# Shaping an antibody against an Enterococcus heavy metal-binding domain-containing protein

The surface this antibody Fv covers combines helices with a neighboring strand, and mixes charged side chains with hydrophobic ones. It belongs to a heavy metal-binding domain-containing protein from Enterococcus. Every structure and binding outcome here comes from computer prediction, and none is measured.

Target: MRRFDDKYDEGKEAARRMKEIILSTGNINRSYVVRDVIYVAEKFTVDLFDAEVNVDEAMDAAKVHLQEKAARYGADAVINCHFDHEHHTENGQTHSQIFAYGTVVQFIQSTIGG

Starting antibody: VH: DVQLQESGPGLVKPSQSLSLTCTVTGYSITSGYKRNWIRQFPGNKLEWMGYILGKRLTQYNPSLKSRISITRDTSKNQFFLQLNSVTTEDTATYYCAITLIDFHYWGQGTLVTVSA VL: DIVLTQSPTIMSVSPGEKVTLTCSASSSDDFAYLYWYQQKPGSSPKVWIYSASKLASGVPARFSGSGSGTSYSLTISSMEAEDAASYFCLQYDFQLWTFGGGTKLELK

A model of the two together, with the target as the first chain:
């Protein structure tokens, strides 16, 4: 007997939860428990500062990557996010990287004016 | 309801170019998601070919060198594969896929045969 | 370039037997992601195990993954008929995706 929608339901639910995850470069005014510290990297073989490159797209990749990882924890937010970049040239080829990290949290009901 | 569908010629002659289209429905192609091409050879070996991120940020499997180009058309919610100078060794089932870090959304695949 | 070697290429297993599939990387990358994908005939691959050891949603508890560095394994504690499929390891090093050659798991 085949289960209907198992694969589809899992992917749809993961995408939905990812869209709801809050990213903050600071704290958040909610009670929470900490689940983990997570990090991501996105690497490119282009110079992110070339005029023809849209760096916002590269930054968006890092942000969405944080949300995807956080969704696997059942997270509500990633707080204290930091974003950094590096570049180097090797054999005439430019390599660029964006690193991002933050603290994965789940909200809880506050007993102190929450 | 994310769905991907590959389309294009099923037969290509050696030395010509292979061109495929992936059409996405139920999901808006936005920045942040990688649009990939993956192929599966006779004998079941899988090869990641490359992705496009956003408008122009591409990464390609080094095994394909400069033969590969991946592009997109946001207005039609489509992205494209071009593989130049094909040989019979490029005969495979070609999949498009959308992912952040794993390949969760896949098309059905389309067989492309390279033959004289 | 990383090469992922899976052995054996084909494995036939009786129902109820323990299965161990291996994936060896040509070099170590402690920060890379390692996945296992399952593919049944006529279907596209689907993620089965991520982060080397974590089961994707809906994967039966009889599956497990382990390993680090250059050596990884997927284990089925007791083979079921529905587990007959091809299994691929996949590595992501934050830039490139590399598939292993695959192991076809058959029911004896």
């Amino acid at each position: 007997m085949r289960r209907f929608d198992d694969k589809y339901d899992e992917g749809k639910e993961a995408a939905r939860r990812m869209k709801e995850i809050i990213l903050s470069t600071g704290n958040i005014n909610r009670s929470y428990v900490v689940r983990d510290v997570i990090y991501v990297a996105e690497k490119f073989t282009v110079d992110l500062f070339d005029a023809e490159v849209n760096v916002d797209e590269a930054m968006d990749a890092a942000k969405v990557h944080l949300q995807e990882k956080a969704a696997r924890y059942g997270a509500d937010a990633v707080i204290n996010c930091h974003f950094d970049h590096e570049h180097h040239t090797e054999n005439g080829q430019t390599h660029s990287q964006i690193f991002a990290y933050g603290t994965v949290v789940q909200f809880i009901q506050s007993t102190i004016g929450g | 309801d994310v769905q991907l569908q590959e389309s294009g010629p099923g037969l290509v002659k050696p030395s010509q170019s292979l061109s495929l289209t992936c059409t996405v429905t139920g999901y808006s192609i936005t920045s942040g998601y990688k649009r990939n091409w993956i192929r599966q050879f006779p004998g079941n070996k899988l090869e990641w070919m490359g992705y496009i991120l956003g408008k122009r940020l591409t990464q390609y499997n080094p095994s394909l060198k400069s033969r590969i180009s991946i592009t997109r058309d946001t207005s039609k919610n489509q992205f494209f594969l071009q593989l130049n100078s094909v040989t019979t060794e490029d005969t495979a089932t070609y999949y498009c896929a959308i992912t952040l870090i794993d390949f969760h959304y896949w098309g059905q695949g389309t067989l492309v045969t390279v033959s004289a | 370039d990383i090469v992922l070697t899976q052995s054996p290429t084909i494995m036939s297993v009786s129902p109820g037997e323990k299965v161990t599939l291996t994936c060896s990387a040509s070099s170590s990358d402690d920060f890379a992601y390692l996945y296992w994908y399952q593919q049944k005939p006529g279907s596209s691959p689907k993620v089965w195990i991520y982060s080397a050891s974590k089961l994707a949603s809906g994967v039966p508890a009889r599956f497990s993954g382990s390993g680090s560095g250059t050596s990884y394994s997927l284990t089925i504690s007791s083979m079921e008929a529905e587990d007959a499929a091809s299994y691929f390891c996949l590595q992501y090093d934050f830039q490139l995706w590399t598939f292993g050659g695959g192991t076809k798991l058959e029911l004896k």

Numbering is sequential along each chain, without a standard antibody scheme. Antibody residues are marked heavy or light, and all others are the target's. Each variant is built on and compared with the current lead, initially the starting antibody.

## 1. Do isoleucine in place of heavy Gly32 and leucine in place of light Gln95 improve predicted binding?

Yes, and this becomes the current lead. In CDR-H1, glycine only grazes Val64, whereas isoleucine rests against it. In CDR-L3, leucine keeps glutamine's contact with Lys43 and adds Phe44 and Thr45. Both plausibly bury more nonpolar surface, but the pose also shifts, so neither earns the credit alone.

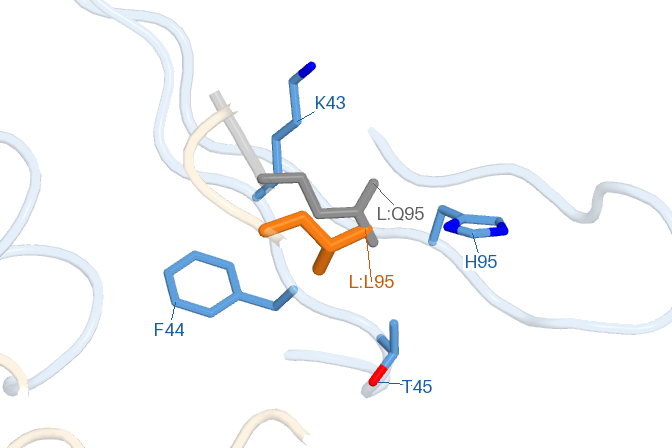
Leucine in place of light Gln95 near Lys43, Phe44 and Thr45, with the old side chain gray, the new one orange and target residues blue. In every panel, a dashed line is a polar contact in that particular model; only those that persist from model to model count as bonds in the text.

## 2. Is the variant with phenylalanine in place of light Tyr33 and glutamate in place of light Phe94 predicted to bind better?

No, far worse, with no reliable pose. In the current lead, light Tyr33 of CDR-L1 hydrogen-bonds to His65 and Lys69, while light Phe94 of CDR-L3 lies against Glu42 and His65. Losing the tyrosine hydroxyl could hurt, as could placing an acid beside Glu42.

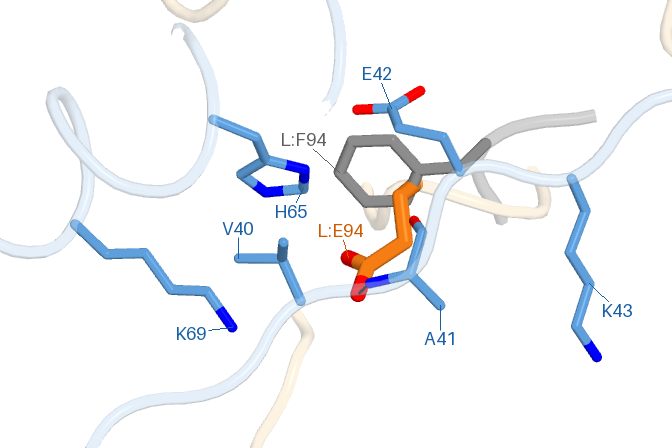
Glutamate in place of light Phe94, shown with Glu42, Lys43 and His65.

## 3. With glutamate in place of heavy Arg56 and leucine in place of heavy Gln59, is modelled binding tightened or loosened?

Greatly loosened, by the look of it, and no dependable pose emerges. Both positions are in CDR-H2. The arginine brushes Glu52 and Glu57, which might repel a glutamate. The glutamine touches Phe44 and hydrogen-bonds to Thr45, and a leucine side chain cannot make such bonds.

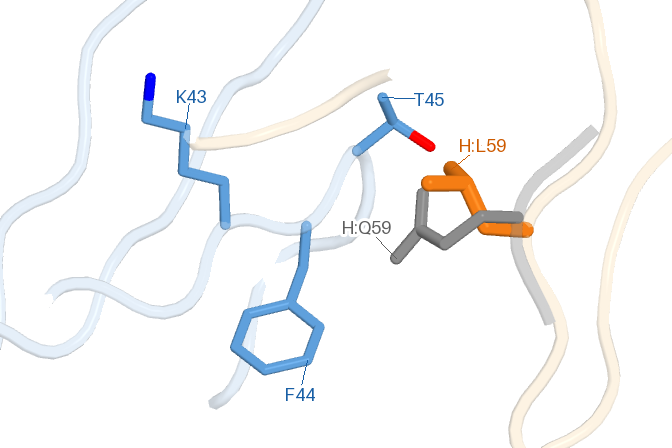
Leucine in place of heavy Gln59 near Phe44 and Thr45, overlaid on the earlier pose.

## 4. Do serine in place of light Tyr33 and aspartate in place of light Phe94 improve predicted binding?

No, they make it worse. Serine has a hydroxyl but seems too short to reach His65 and Lys69. Aspartate hydrogen-bonds to His65, yet brings its negative charge close to Glu42. Two backbone hydrogen bonds from CDR-H3 to Glu68 also disappear.

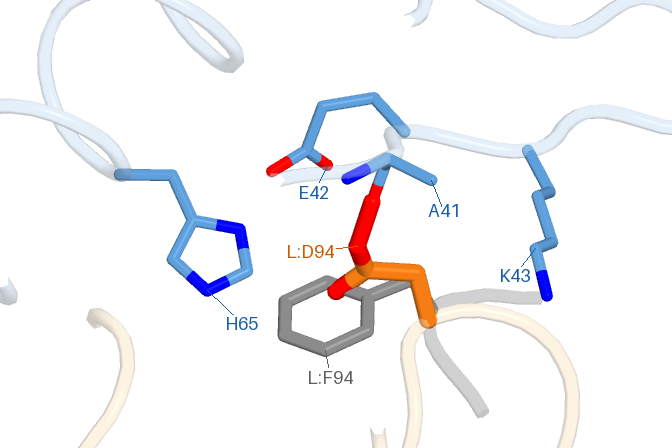
Aspartate in place of light Phe94, shown with Glu42 and His65.

## 5. Is the variant with aspartate in place of light Tyr33 and histidine in place of light Lys54 predicted to bind better?

No, worse. Aspartate forms a salt bridge with Arg72, but sits near the like-charged Glu68 and gives up tyrosine's bonds to His65 and Lys69, probably a poor trade. Light position 54, in CDR-L2, makes no lasting contact with either side chain.

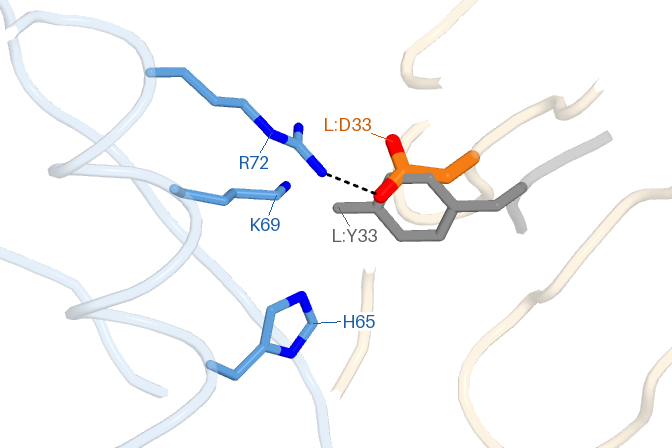
Aspartate in place of light Tyr33, shown with His65, Lys69 and Arg72.

## 6. With arginine in place of heavy Leu53 and asparagine in place of heavy Ile101, is modelled binding tightened or loosened?

Sharply loosened, it appears, and the antibody finds no convincing pose. The CDR-H2 leucine skims Glu57 and Ala61, where a long, charged arginine may fit badly. The CDR-H3 isoleucine leans on His65 and Glu68, packing that a polar asparagine may not sustain.

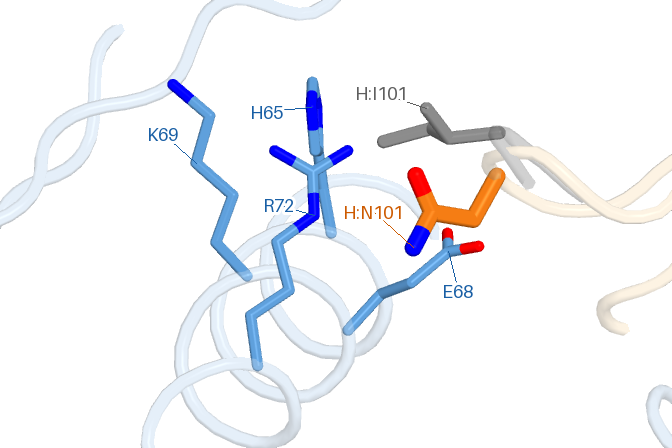
Asparagine in place of heavy Ile101 near His65 and Glu68, overlaid on the earlier pose.

## 7. Do phenylalanine in place of heavy Leu53 and tyrosine in place of heavy Phe103 improve predicted binding?

Yes, by a large margin, and both enter the current lead. Where leucine hardly reaches, the broader ring lies across Glu57, Asp60 and Ala61. In CDR-H3, tyrosine retains Gly11 and Ala14 and adds Glu10. Heavy Arg56 and heavy Leu57 also gain backbone hydrogen bonds to Glu57. Fuller coverage of the helices may explain the pair's gain.

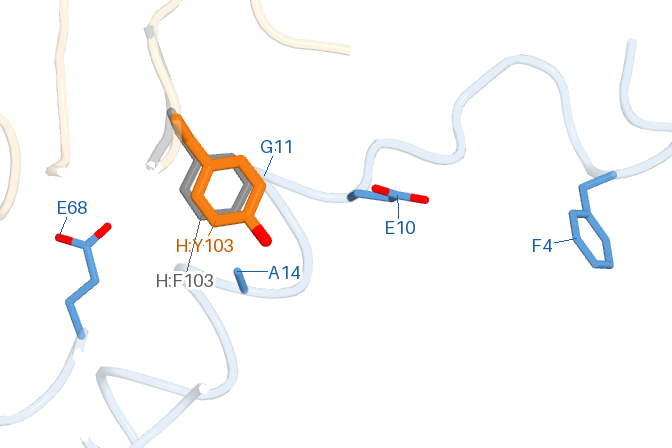
Tyrosine in place of heavy Phe103, shown with Glu10, Gly11 and Ala14.

## 8. Is the variant with glutamine in place of heavy Ile29 and valine in place of heavy Leu57 predicted to bind better?

No, worse. In CDR-H1, glutamine touches Lys19 as isoleucine does. In CDR-H2, valine still meets Phe44 and Glu57 but loses the backbone hydrogen bond to Glu57, perhaps because its shorter, branched shape reseats the loop. Heavy Asp102 also loses its backbone bond to Glu68.

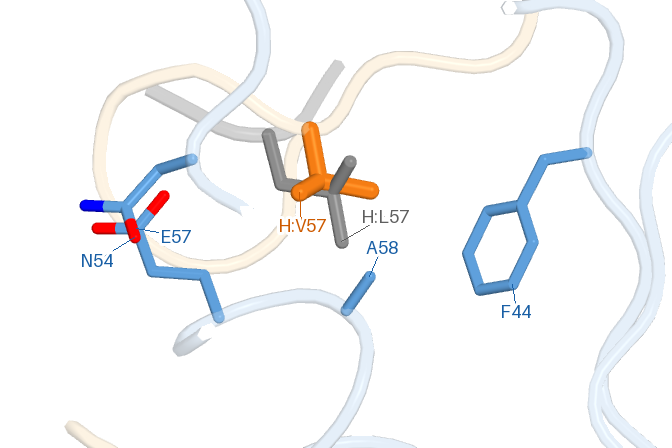
Valine in place of heavy Leu57, shown with Phe44 and Glu57.

## 9. With valine in place of heavy Thr58 and asparagine in place of light Phe94, is modelled binding tightened or loosened?

Tightened, by the look of it, so this becomes the current lead. Heavy position 58, in CDR-H2, has no stable contact before or after. Asparagine keeps Ala41 and the backbone-to-backbone bond with Lys43, while its packing moves from His65 to Lys43. Light Tyr33 gains contacts with His65 and Lys69, possibly using room the phenylalanine vacates.

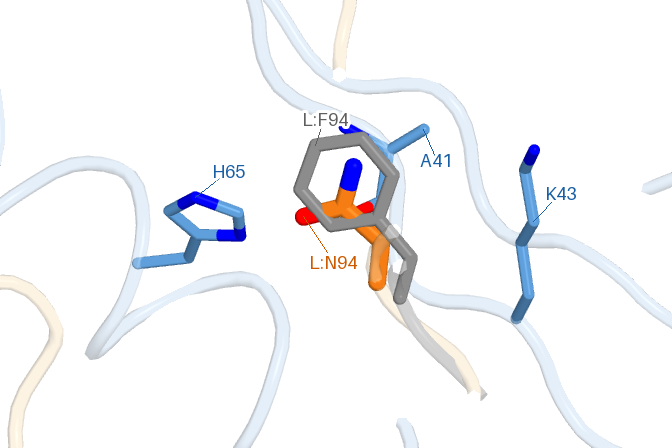
Asparagine in place of light Phe94, shown with Ala41, Lys43 and His65.

## 10. Does glutamate in place of heavy Tyr105 improve predicted binding?

No, it is roughly neutral and is not kept. This CDR-H3 tyrosine hydrogen-bonds to Asp9 and the Gly11 backbone, while glutamate holds no regular contact. Those bonds seem dispensable, although a new contact between light Ser57 and Asp9 may compensate.

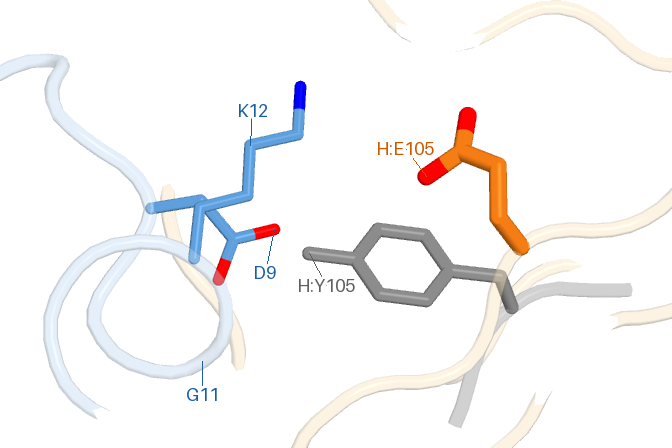
Glutamate in place of heavy Tyr105, shown with Asp9, Gly11 and Lys12.

## 11. Is the variant with valine in place of heavy Leu100 and alanine in place of light Asn94 predicted to bind better?

No, much worse. The CDR-H3 leucine reaches Met18 and Glu68, but valine merely grazes Gly11 and Ala15. Alanine touches Ala41 and Glu42 without the backbone bond to Lys43, and light Leu95 slips off Phe44. Shortening both side chains probably weakens the hold on helices and strand together.

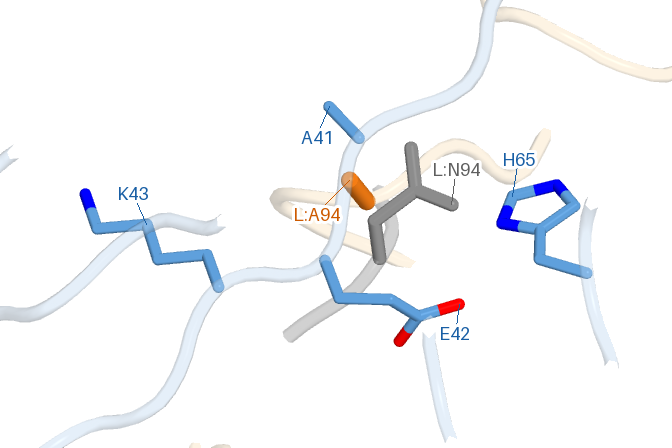
Alanine in place of light Asn94, shown with Ala41, Glu42 and Lys43.

## 12. With valine in place of heavy Tyr51 and leucine in place of heavy Phe53, is modelled binding tightened or loosened?

Seemingly neither, so the current lead stands. In CDR-H2, valine drops tyrosine's faint contact with Glu42 and Lys43. Leucine leaves Glu57, Asp60 and Ala61 and just brushes Phe44. The contacts do not explain why this costs so little, but the result cautions against crediting heavy Phe53 alone for variant 7.

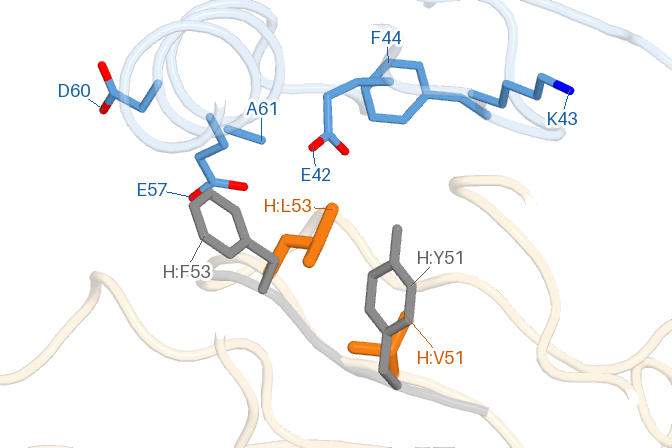
Valine in place of heavy Tyr51 and leucine in place of heavy Phe53, shown with Glu42, Phe44, Glu57 and Ala61.

## 13. Do tyrosine in place of heavy Arg56 and histidine in place of heavy Ile101 improve predicted binding?

No, they make it worse. Tyrosine preserves the backbone bond to Glu57. Histidine adds hydrogen bonds to His65 and Arg72 and still touches Glu68, but loses the backbone bond to it, and heavy Leu100 leaves Glu68 too. The new polar contacts may not repay that disturbance of CDR-H3.

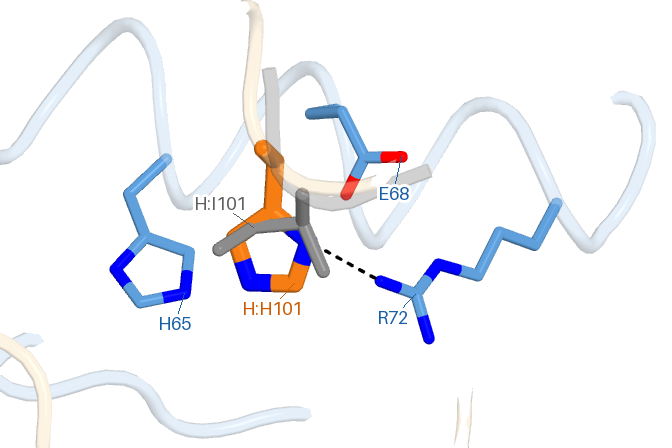
Histidine in place of heavy Ile101, shown with His65, Glu68 and Arg72.

## 14. Is the variant with glutamine in place of heavy Asp102 predicted to bind better?

No, it is comparable and is set aside. This CDR-H3 position keeps its backbone bond to Glu68 but loses the salt bridge with Arg72, and light Tyr33 lets go of Lys69. The bridge apparently adds little, perhaps because nearby Glu68 offsets the attraction.

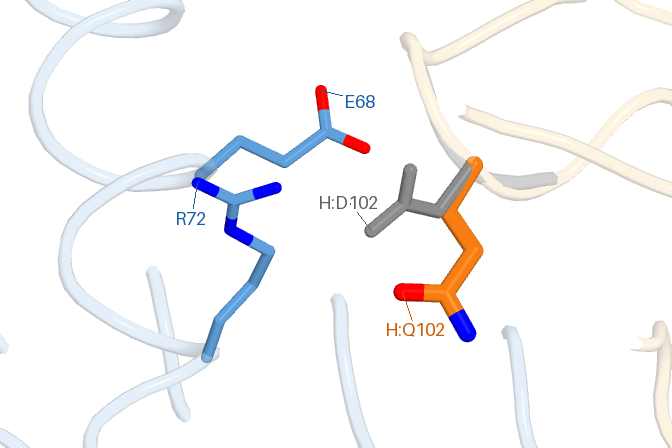
Glutamine in place of heavy Asp102, shown with Glu68 and Arg72.

## 15. With leucine in place of heavy Arg56, is modelled binding tightened or loosened?

Apparently neither, and the current lead keeps arginine. Both residues bond to Glu57 through their backbone, so the positive charge looks unnecessary. That hints that the partner swaps matter in variants 3 and 13, though glutamate and tyrosine are untested here alone.

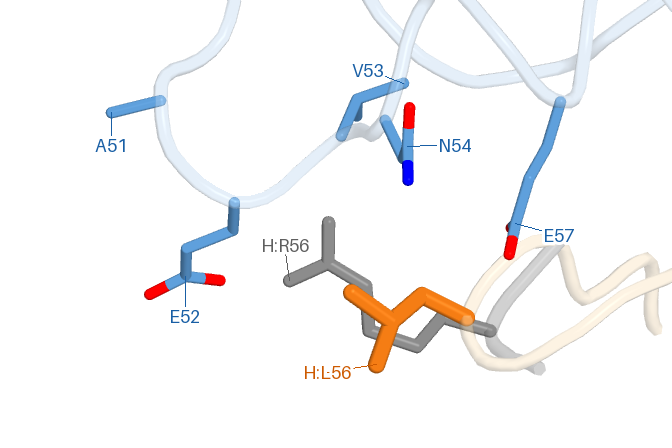
Leucine in place of heavy Arg56, shown with Glu52, Asn54 and Glu57.

## 16. Do arginine in place of heavy Lys55 and valine in place of light Tyr33 improve predicted binding?

No, they make it far worse. The CDR-H2 swap conserves both charge and the backbone bond to Glu57. Valine, lacking tyrosine's reach and hydroxyl, loses His65 and Lys69, making it the likelier cause. Heavy Leu100 and heavy Ile101 also lose contacts with Glu68.

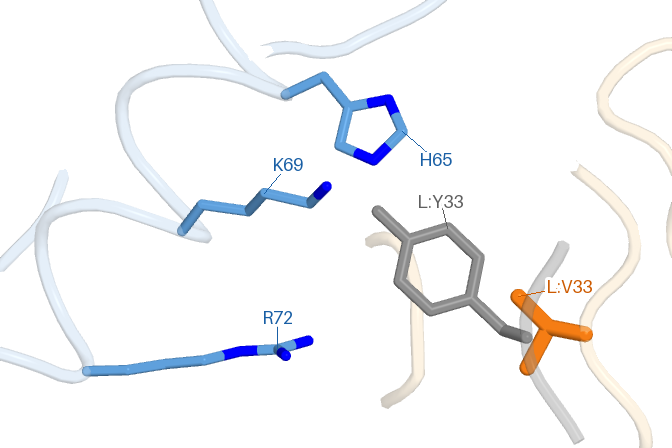
Valine in place of light Tyr33, shown with His65, Lys69 and Arg72.

## 17. Is the variant with aspartate in place of heavy Ile29 predicted to bind better?

Yes, and it becomes the current lead. Isoleucine has no persistent contact at this stage, whereas aspartate forms a salt bridge with Lys19. Heavy Tyr33 also settles against Ala15, while light Tyr33 loses its hydrogen bond to Lys69. The gain belongs to this single swap, probably through the charge pairing.

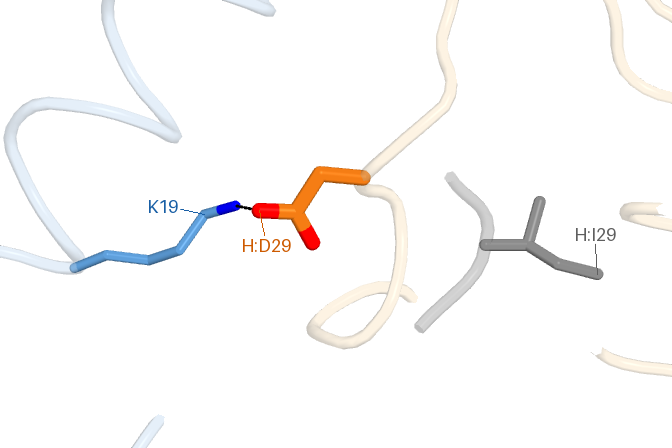
Aspartate in place of heavy Ile29 beside Lys19, with the old binder overlaid on the new pose.

## What this target wants from a binder

Variant 17 is the best design overall, with a confidently modelled interface and far better predicted binding than the start. It carries the swaps from variants 1, 7, 9 and 17.

Final antibody: VH: DVQLQESGPGLVKPSQSLSLTCTVTGYSDTSIYKRNWIRQFPGNKLEWMGYIFGKRLVQYNPSLKSRISITRDTSKNQFFLQLNSVTTEDTATYYCAITLIDYHYWGQGTLVTVSA VL: DIVLTQSPTIMSVSPGEKVTLTCSASSSDDFAYLYWYQQKPGSSPKVWIYSASKLASGVPARFSGSGSGTSYSLTISSMEAEDAASYFCLQYDNLLWTFGGGTKLELK

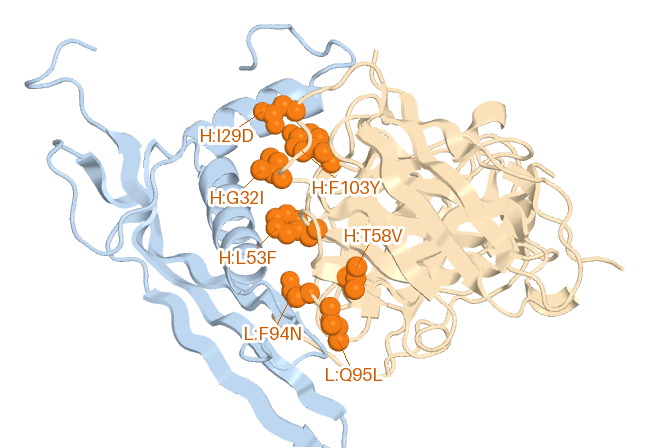
The whole final complex, with the target pale blue, the binder pale orange and side chains that differ from the start as orange spheres.

On the helices, the predictions favor hydrophobic and aromatic coverage: heavy Ile32 on Ala15 and Val64, heavy Leu100 on Met18, heavy Ile101 on Glu68, and heavy Tyr103 on Glu10, Gly11 and Ala14. They also favor an acid at heavy position 29 facing Lys19, and a long, hydrogen-bonding aromatic at light position 33 against His65 and Lys69.

Along the strand and adjoining loop, they favor neutral, polar light Asn94 with its backbone bonded to Lys43, heavy Leu57 and light Leu95 on Phe44, and heavy Gln59 bonded to Thr45. Heavy positions 56, 102 and 105 each tolerate a change of chemistry.

The predictions argue against replacing light Tyr33, putting an acid at light position 94 beside Glu42, shortening heavy Leu57 or heavy Leu100, and making heavy position 101 polar. These warnings all rest on paired swaps, so the blame on any one position remains an inference.